Reading a minibinder's interface with an immunity protein 35 domain

The binder covered a surface made mostly of loops, bordered by short stretches of helix and strand, on an immunity protein 35 domain-containing protein from Hyphomicrobiales. It was a 64-residue minibinder built of strands. Every structure and binding effect described here was computed, and none was measured.

Target sequence: MDVHNAAEAETIFRTKFLSTLKHDFVVLETQEHDFGWVFLYTTRRYVETKDPSTLVPGSGPVVVLRNGDVVPLTTSAPPDMAIAAFEADWRKAQGR

Starting binder sequence: DRYIVRWWEAPEEFEFEADVDGTDVKITIDDNTILEGTLDGNTVRYEMDGAPYSFDVVLSRIPQ

At the outset, target Pro57 lay among binder Trp7, Glu9, Leu35, Tyr46 and Phe55. Binder Trp8 lay along target residues 75 to 79, binder Phe14 met target Tyr46 and Leu55, and binder Met48 and Asp49 reached target His23 and Lys22, respectively. Each variant was made from, and compared with, the best design so far, called the working design.

When p.Glu9Thr and p.Met48His were introduced, predicted binding was weakened. Binder Glu9 had touched target Pro57 and hydrogen-bonded to the backbone of Gly58 and Ser59, whereas threonine only leaned on Ser59. Binder His48 kept methionine's contact with target His23. The lost hydrogen bonds were a plausible cause, though neither substitution was tested alone.

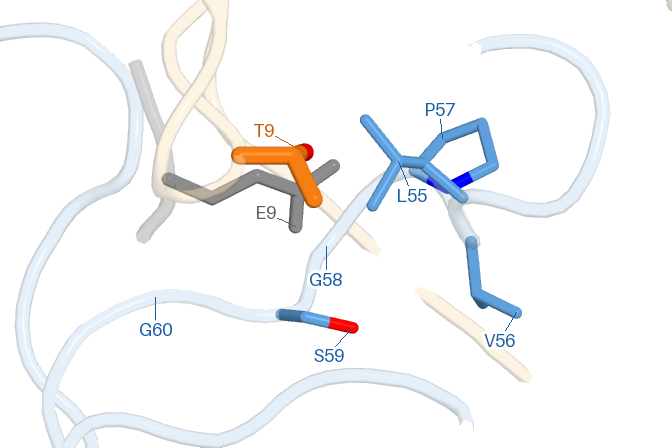
Close-up of p.Glu9Thr by target Pro57, Gly58 and Ser59, with the old side chain gray, the new one orange and target residues blue. In every panel, a dashed line is a polar contact in that particular model; the text counts only contacts that most of the models share.

In the presence of p.Trp8Phe and p.Ile29Ser, modelled binding appeared diminished. Binder Phe8 kept the backbone hydrogen bond to target Thr75, but its smaller ring no longer reached Pro79. Binder Ser29 gave up isoleucine's packing against target Pro52 and Ser53. Either loss of nonpolar contact could have mattered.

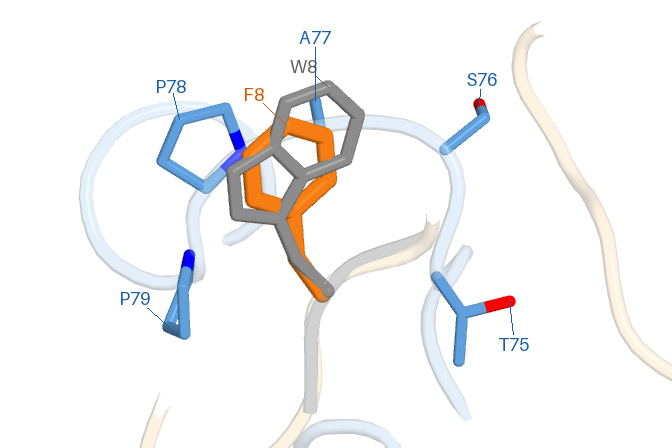
Position of p.Trp8Phe along target Thr75 to Pro79.

When introduced into this binder, p.Phe55Arg severely impaired predicted binding. Binder Phe55 had rested on target Pro57 and Gly58. With arginine the complex could not be modelled reliably, so no new contacts could be read. Burying a charge against a proline was probably costly.

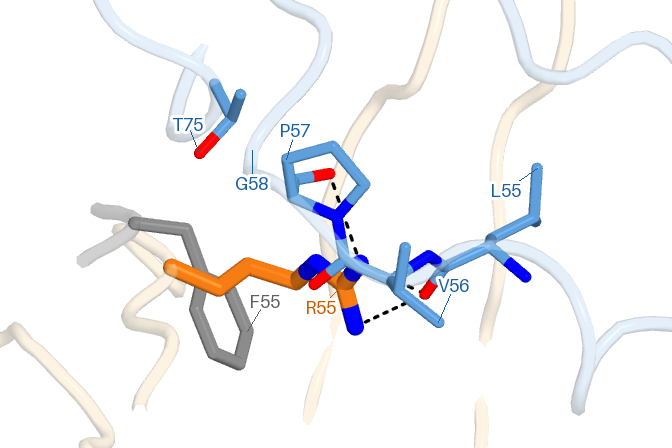
View of p.Phe55Arg near target Pro57 and Gly58.

Introducing p.Asp30Arg with p.Ser54Leu brought a decline in computed binding. Binder Arg30 replaced a like-charge pairing with a salt bridge to target Asp51, while binder residue 54 only grazed target Pro57 and Gly58 in either form. The contacts did not explain the decline, a reminder that a new salt bridge guarantees nothing.

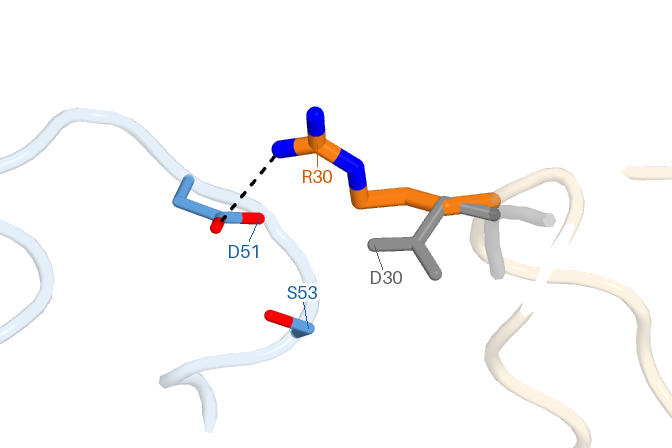
Close-up of p.Asp30Arg beside target Asp51 and Ser53.

For the binder carrying p.Asp30Asn and p.Phe55Glu, predicted association was strongly disfavored. Binder Asn30 removed the like charge near target Asp51 but scarcely touched it. Binder Glu55 still met target Pro57 but not Gly58, and Pro57 lost both its contact with binder Trp7 and its backbone hydrogen bond from binder Tyr46. Charge at position 55 was again the likelier culprit.

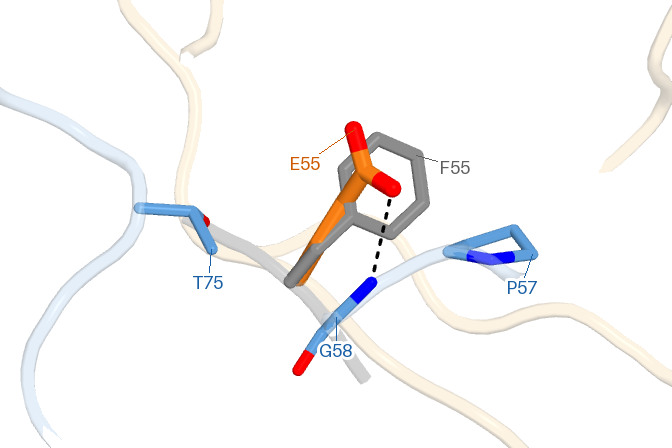
Position of p.Phe55Glu near target Pro57, Gly58 and Thr75.

When p.Phe14Asn and p.Phe55Tyr were introduced, modelled binding was greatly weakened. Binder Asn14 lost the ring's contact with target Tyr46 and hardly reached Leu55. Binder Tyr55 kept target Pro57 but lost Gly58. Both substitutions put polar groups at nonpolar contacts, and their effects could not be separated.

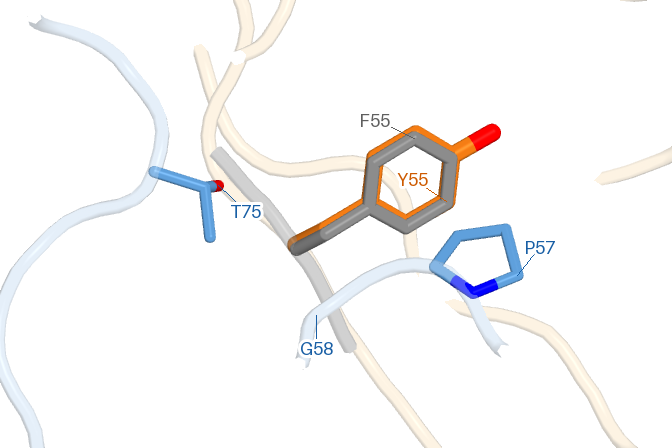
View of p.Phe55Tyr by target Pro57 and Gly58.

In the presence of p.Met48Lys, predicted binding appeared enhanced, and this variant became the working design. Like methionine, binder Lys48 lay against target His23, but it also touched Val56 and hydrogen-bonded to the backbone of Ser53 and Leu55. Binder Asp49 and Tyr53 gained hydrogen bonds to target His23. Lysine seemed to suit because its long aliphatic stem could pack while its amine reached backbone carbonyls.

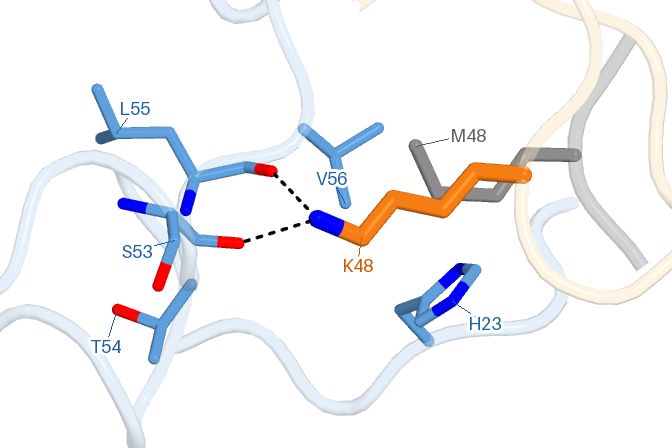
Close-up of p.Met48Lys among target His23, Ser53, Leu55 and Val56.

Introduced together, p.Glu9Ser and p.Ser54Thr impaired computed binding. Binder Ser9 lost glutamate's hydrogen bonds to target Gly58 and Ser59, while binder Thr54 stayed as peripheral as serine had been. As with threonine at position 9, a hydroxyl seemed a poor stand-in for a carboxylate facing backbone amides.

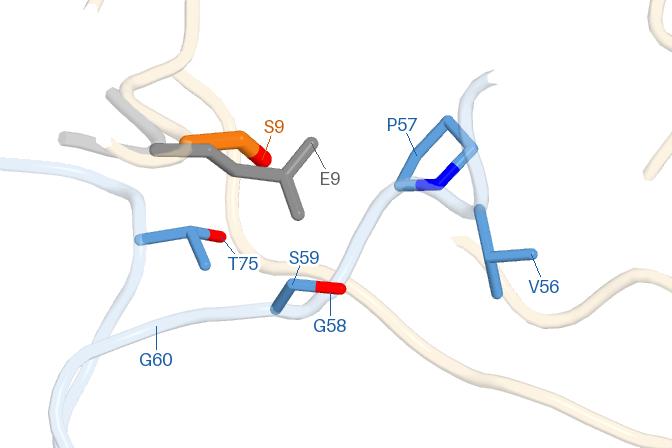
Position of p.Glu9Ser beside target Pro57, Gly58 and Ser59.

Introducing p.Leu35Met gave no real shift in predicted binding, and the working design stood. Both binder side chains rested against target Pro57, suggesting that either nonpolar shape could fill this space.

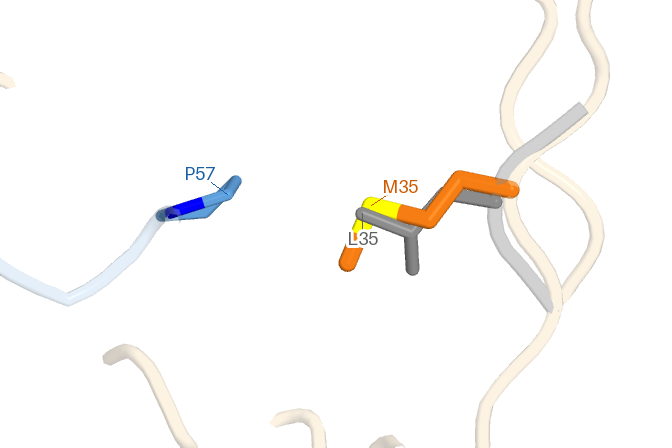
View of p.Leu35Met next to target Pro57.

For the binder carrying p.Ala10Ser and p.Phe14Ile, modelled association was heavily disfavored. Binder Ser10 kept target Leu40 but lost Pro79. Binder Ile14 lost target Tyr46 and only brushed Leu55, and binder Lys48 and Tyr53 lost backbone hydrogen bonds to target Leu55 and His23, respectively. Position 14 may have needed an aromatic ring's reach, though the serine could share the blame.

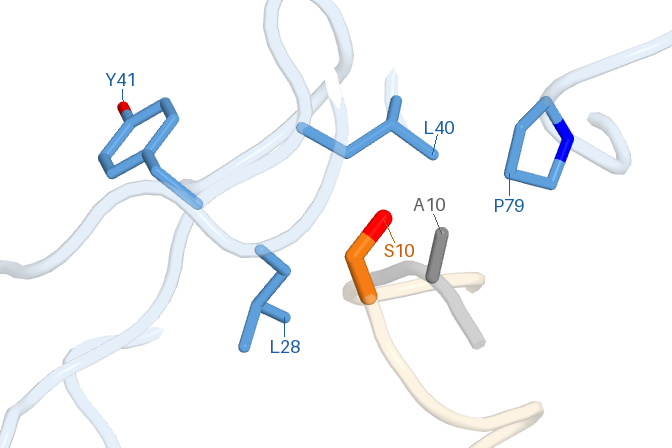
Close-up of p.Ala10Ser near target Leu28, Leu40 and Pro79.

When p.Trp7Ser was introduced, predicted binding was weakened. Binder Trp7 had spanned target Pro57 and Thr75, but serine left Pro57 and made only glancing contact with Thr75. The broad indole ring probably served to bridge these two loops.

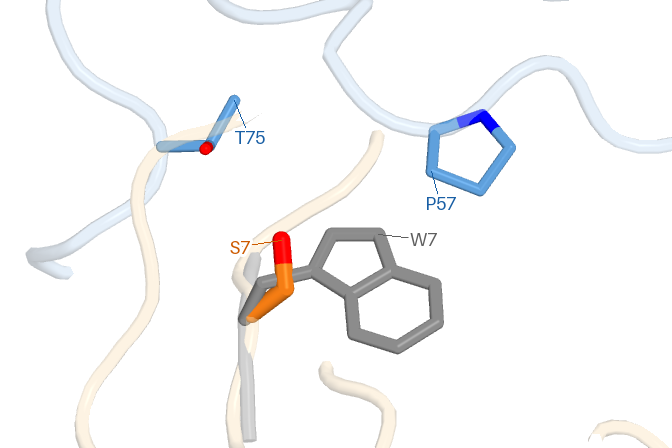
Position of p.Trp7Ser by target Pro57 and Thr75.

In the presence of p.Val20Ile and p.Phe55Val, computed binding appeared enhanced, and both were carried forward. Binder residue 20 had no lasting target contact before or after. Binder Phe55 had been touching only target Pro57 in the working design, whereas valine met Gly58 too. A compact nonpolar side chain may have fitted better, although an indirect effect of binder Ile20 remained possible.

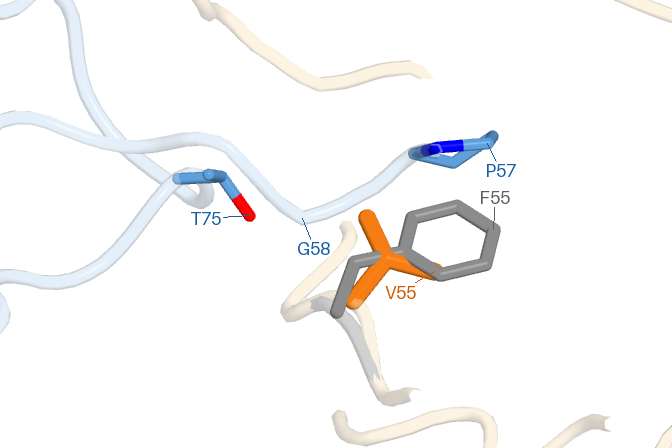
View of p.Phe55Val against target Pro57 and Gly58.

Introduced together, p.Trp7Ile and p.Asp49Trp sharply impaired predicted binding. Binder Ile7 kept target Thr75 but, like serine, lost Pro57. Binder Trp49 still touched target His23 but gave up the hydrogen bonds to Lys22 and His23, and binder Tyr53 lost its bond to the His23 backbone. Damage at both sites may have added up.

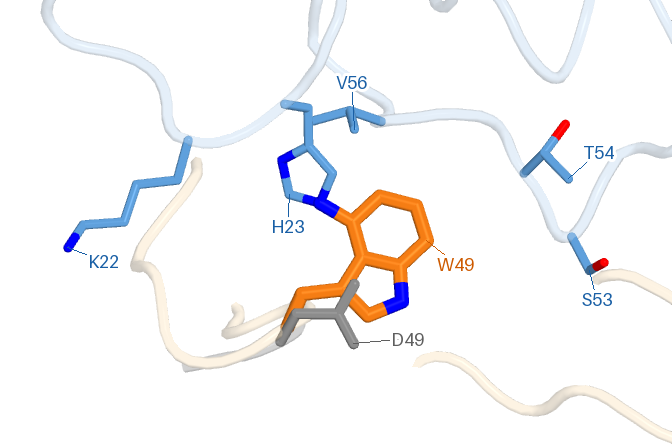
Close-up of p.Asp49Trp beside target Lys22 and His23.

Introducing p.Phe14Trp produced little shift in modelled binding, and it was not kept. Binder Trp14 retained target Tyr46 and Leu55 and added Pro52, but binder Phe16 lost Pro52 and binder Glu12 lost its hydrogen bond to target Tyr46. The larger ring apparently traded one set of contacts for another.

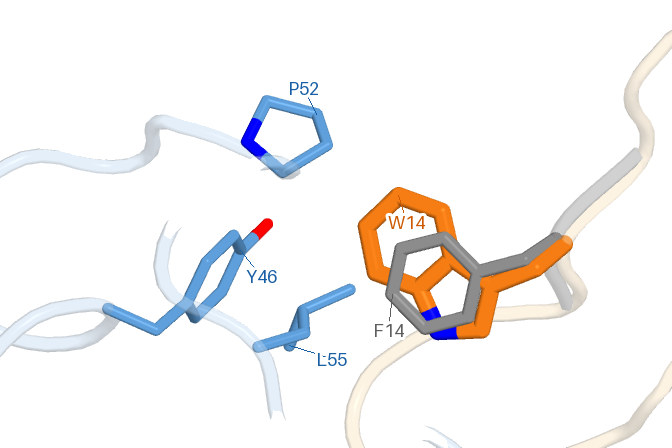
Position of p.Phe14Trp among target Tyr46, Pro52 and Leu55.

For the binder carrying p.Ala10Gly and p.Pro11Gly, predicted association was favored, making it the working design. Binder Ala10 had only skimmed the target by this stage, while binder Pro11 had rested on target Leu28 and Tyr46. Neither glycine made much contact, but binder Glu12 now lay against target Tyr46 and formed a salt bridge with Lys50. A more flexible loop perhaps let the glutamate settle there.

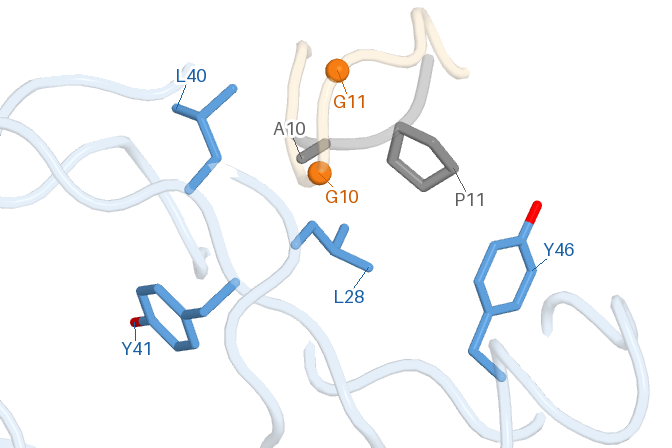
View of p.Ala10Gly and p.Pro11Gly near target Leu28, Leu40 and Tyr46.

When p.Ser54Asn and p.Asp56Ser were introduced, computed binding was essentially unchanged, and neither was kept. Binder residue 54 remained marginal. Binder Ser56 lost aspartate's hydrogen bond to target Thr74 and its packing against Thr74 and Ser76, but kept the backbone bond to Thr75. The lost contacts therefore seemed dispensable.

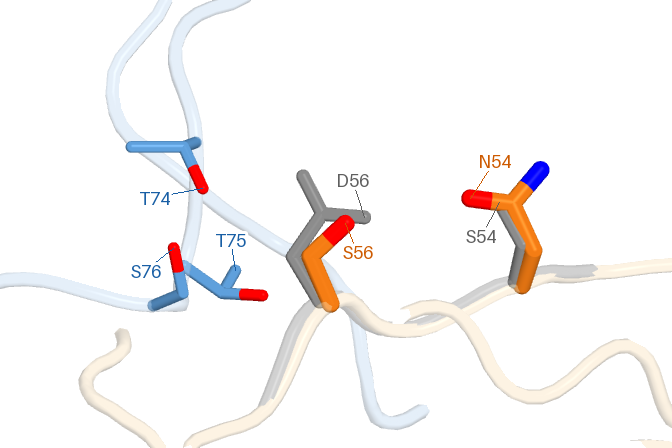
Close-up of p.Asp56Ser and p.Ser54Asn with target Thr74, Thr75 and Ser76.

In the presence of p.Glu9Asp and p.Thr23Asp, predicted binding appeared unaffected, so the working design stood. Binder Asp9 preserved the hydrogen bonds to the backbone of target Gly58 and Ser59 and added another to Ser59, though binder Glu12 lost its salt bridge. Binder residue 23 stayed clear of the interface. At position 9, the carboxylate seemed to matter more than chain length.

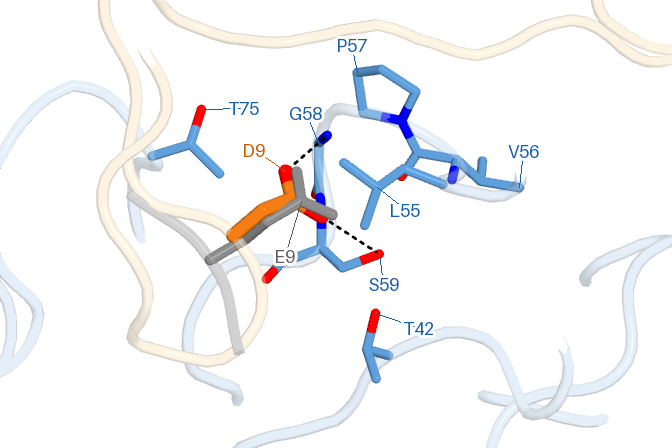
Position of p.Glu9Asp beside target Pro57, Gly58 and Ser59.

When introduced into this binder, p.Val58Leu had no appreciable effect on modelled binding and was not adopted. Both binder side chains touched target Ser76, and the extra carbon found no new partner.

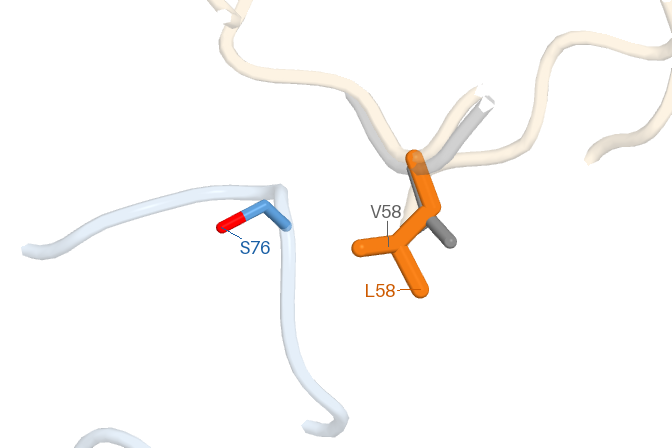
View of p.Val58Leu next to target Ser76.

Introducing p.Asp56Asn with p.Val58Leu gave no clear shift in predicted binding, and neither was retained. Binder Asn56 kept the hydrogen bonds to target Thr74 and Thr75 but lost Ser76, which binder Leu58 still touched. Since the leucine alone had been neutral, position 56 appeared not to need a charge.

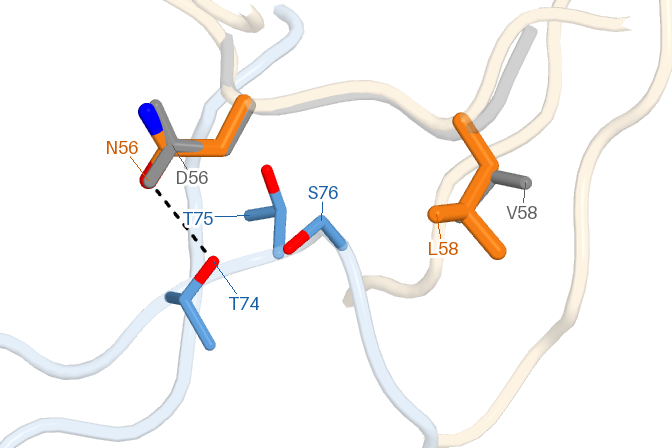
Close-up of p.Asp56Asn and p.Val58Leu with target Thr74, Thr75 and Ser76.

The best design overall carried p.Ala10Gly, p.Pro11Gly, p.Val20Ile, p.Met48Lys and p.Phe55Val. It was predicted to bind far better than the starting design, with a confidently modelled interface.

Final binder sequence: DRYIVRWWEGGEEFEFEADIDGTDVKITIDDNTILEGTLDGNTVRYEKDGAPYSVDVVLSRIPQ

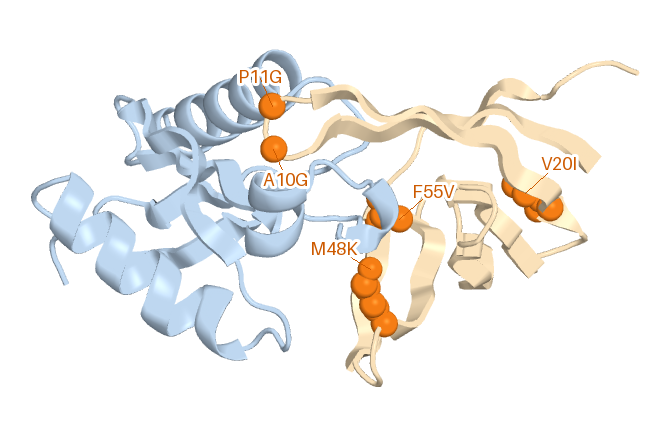
The whole final complex, with the target pale blue, the binder pale orange and side chains that differ from the start shown as orange spheres.

Taken together, the predictions favored a nonpolar enclosure for target Pro57, with tryptophan at binder position 7, leucine or methionine at 35 and valine at 55, alongside the untested binder Tyr46. They favored polar groups that met the target's loop backbone: a carboxylate at binder position 9 for target Gly58 and Ser59, and lysine at 48 for target Ser53 and Leu55. Paired substitutions supported, less firmly, an aromatic ring at binder position 14, glycines at 10 and 11, and keeping binder Trp8, Ile29 and Asp49. Binder positions 56 and 58 tolerated modest changes. The predictions argued against charged or polar side chains at binder position 55, shrinking the rings at 7 or 14, and trading the carboxylate at 9 for a hydroxyl.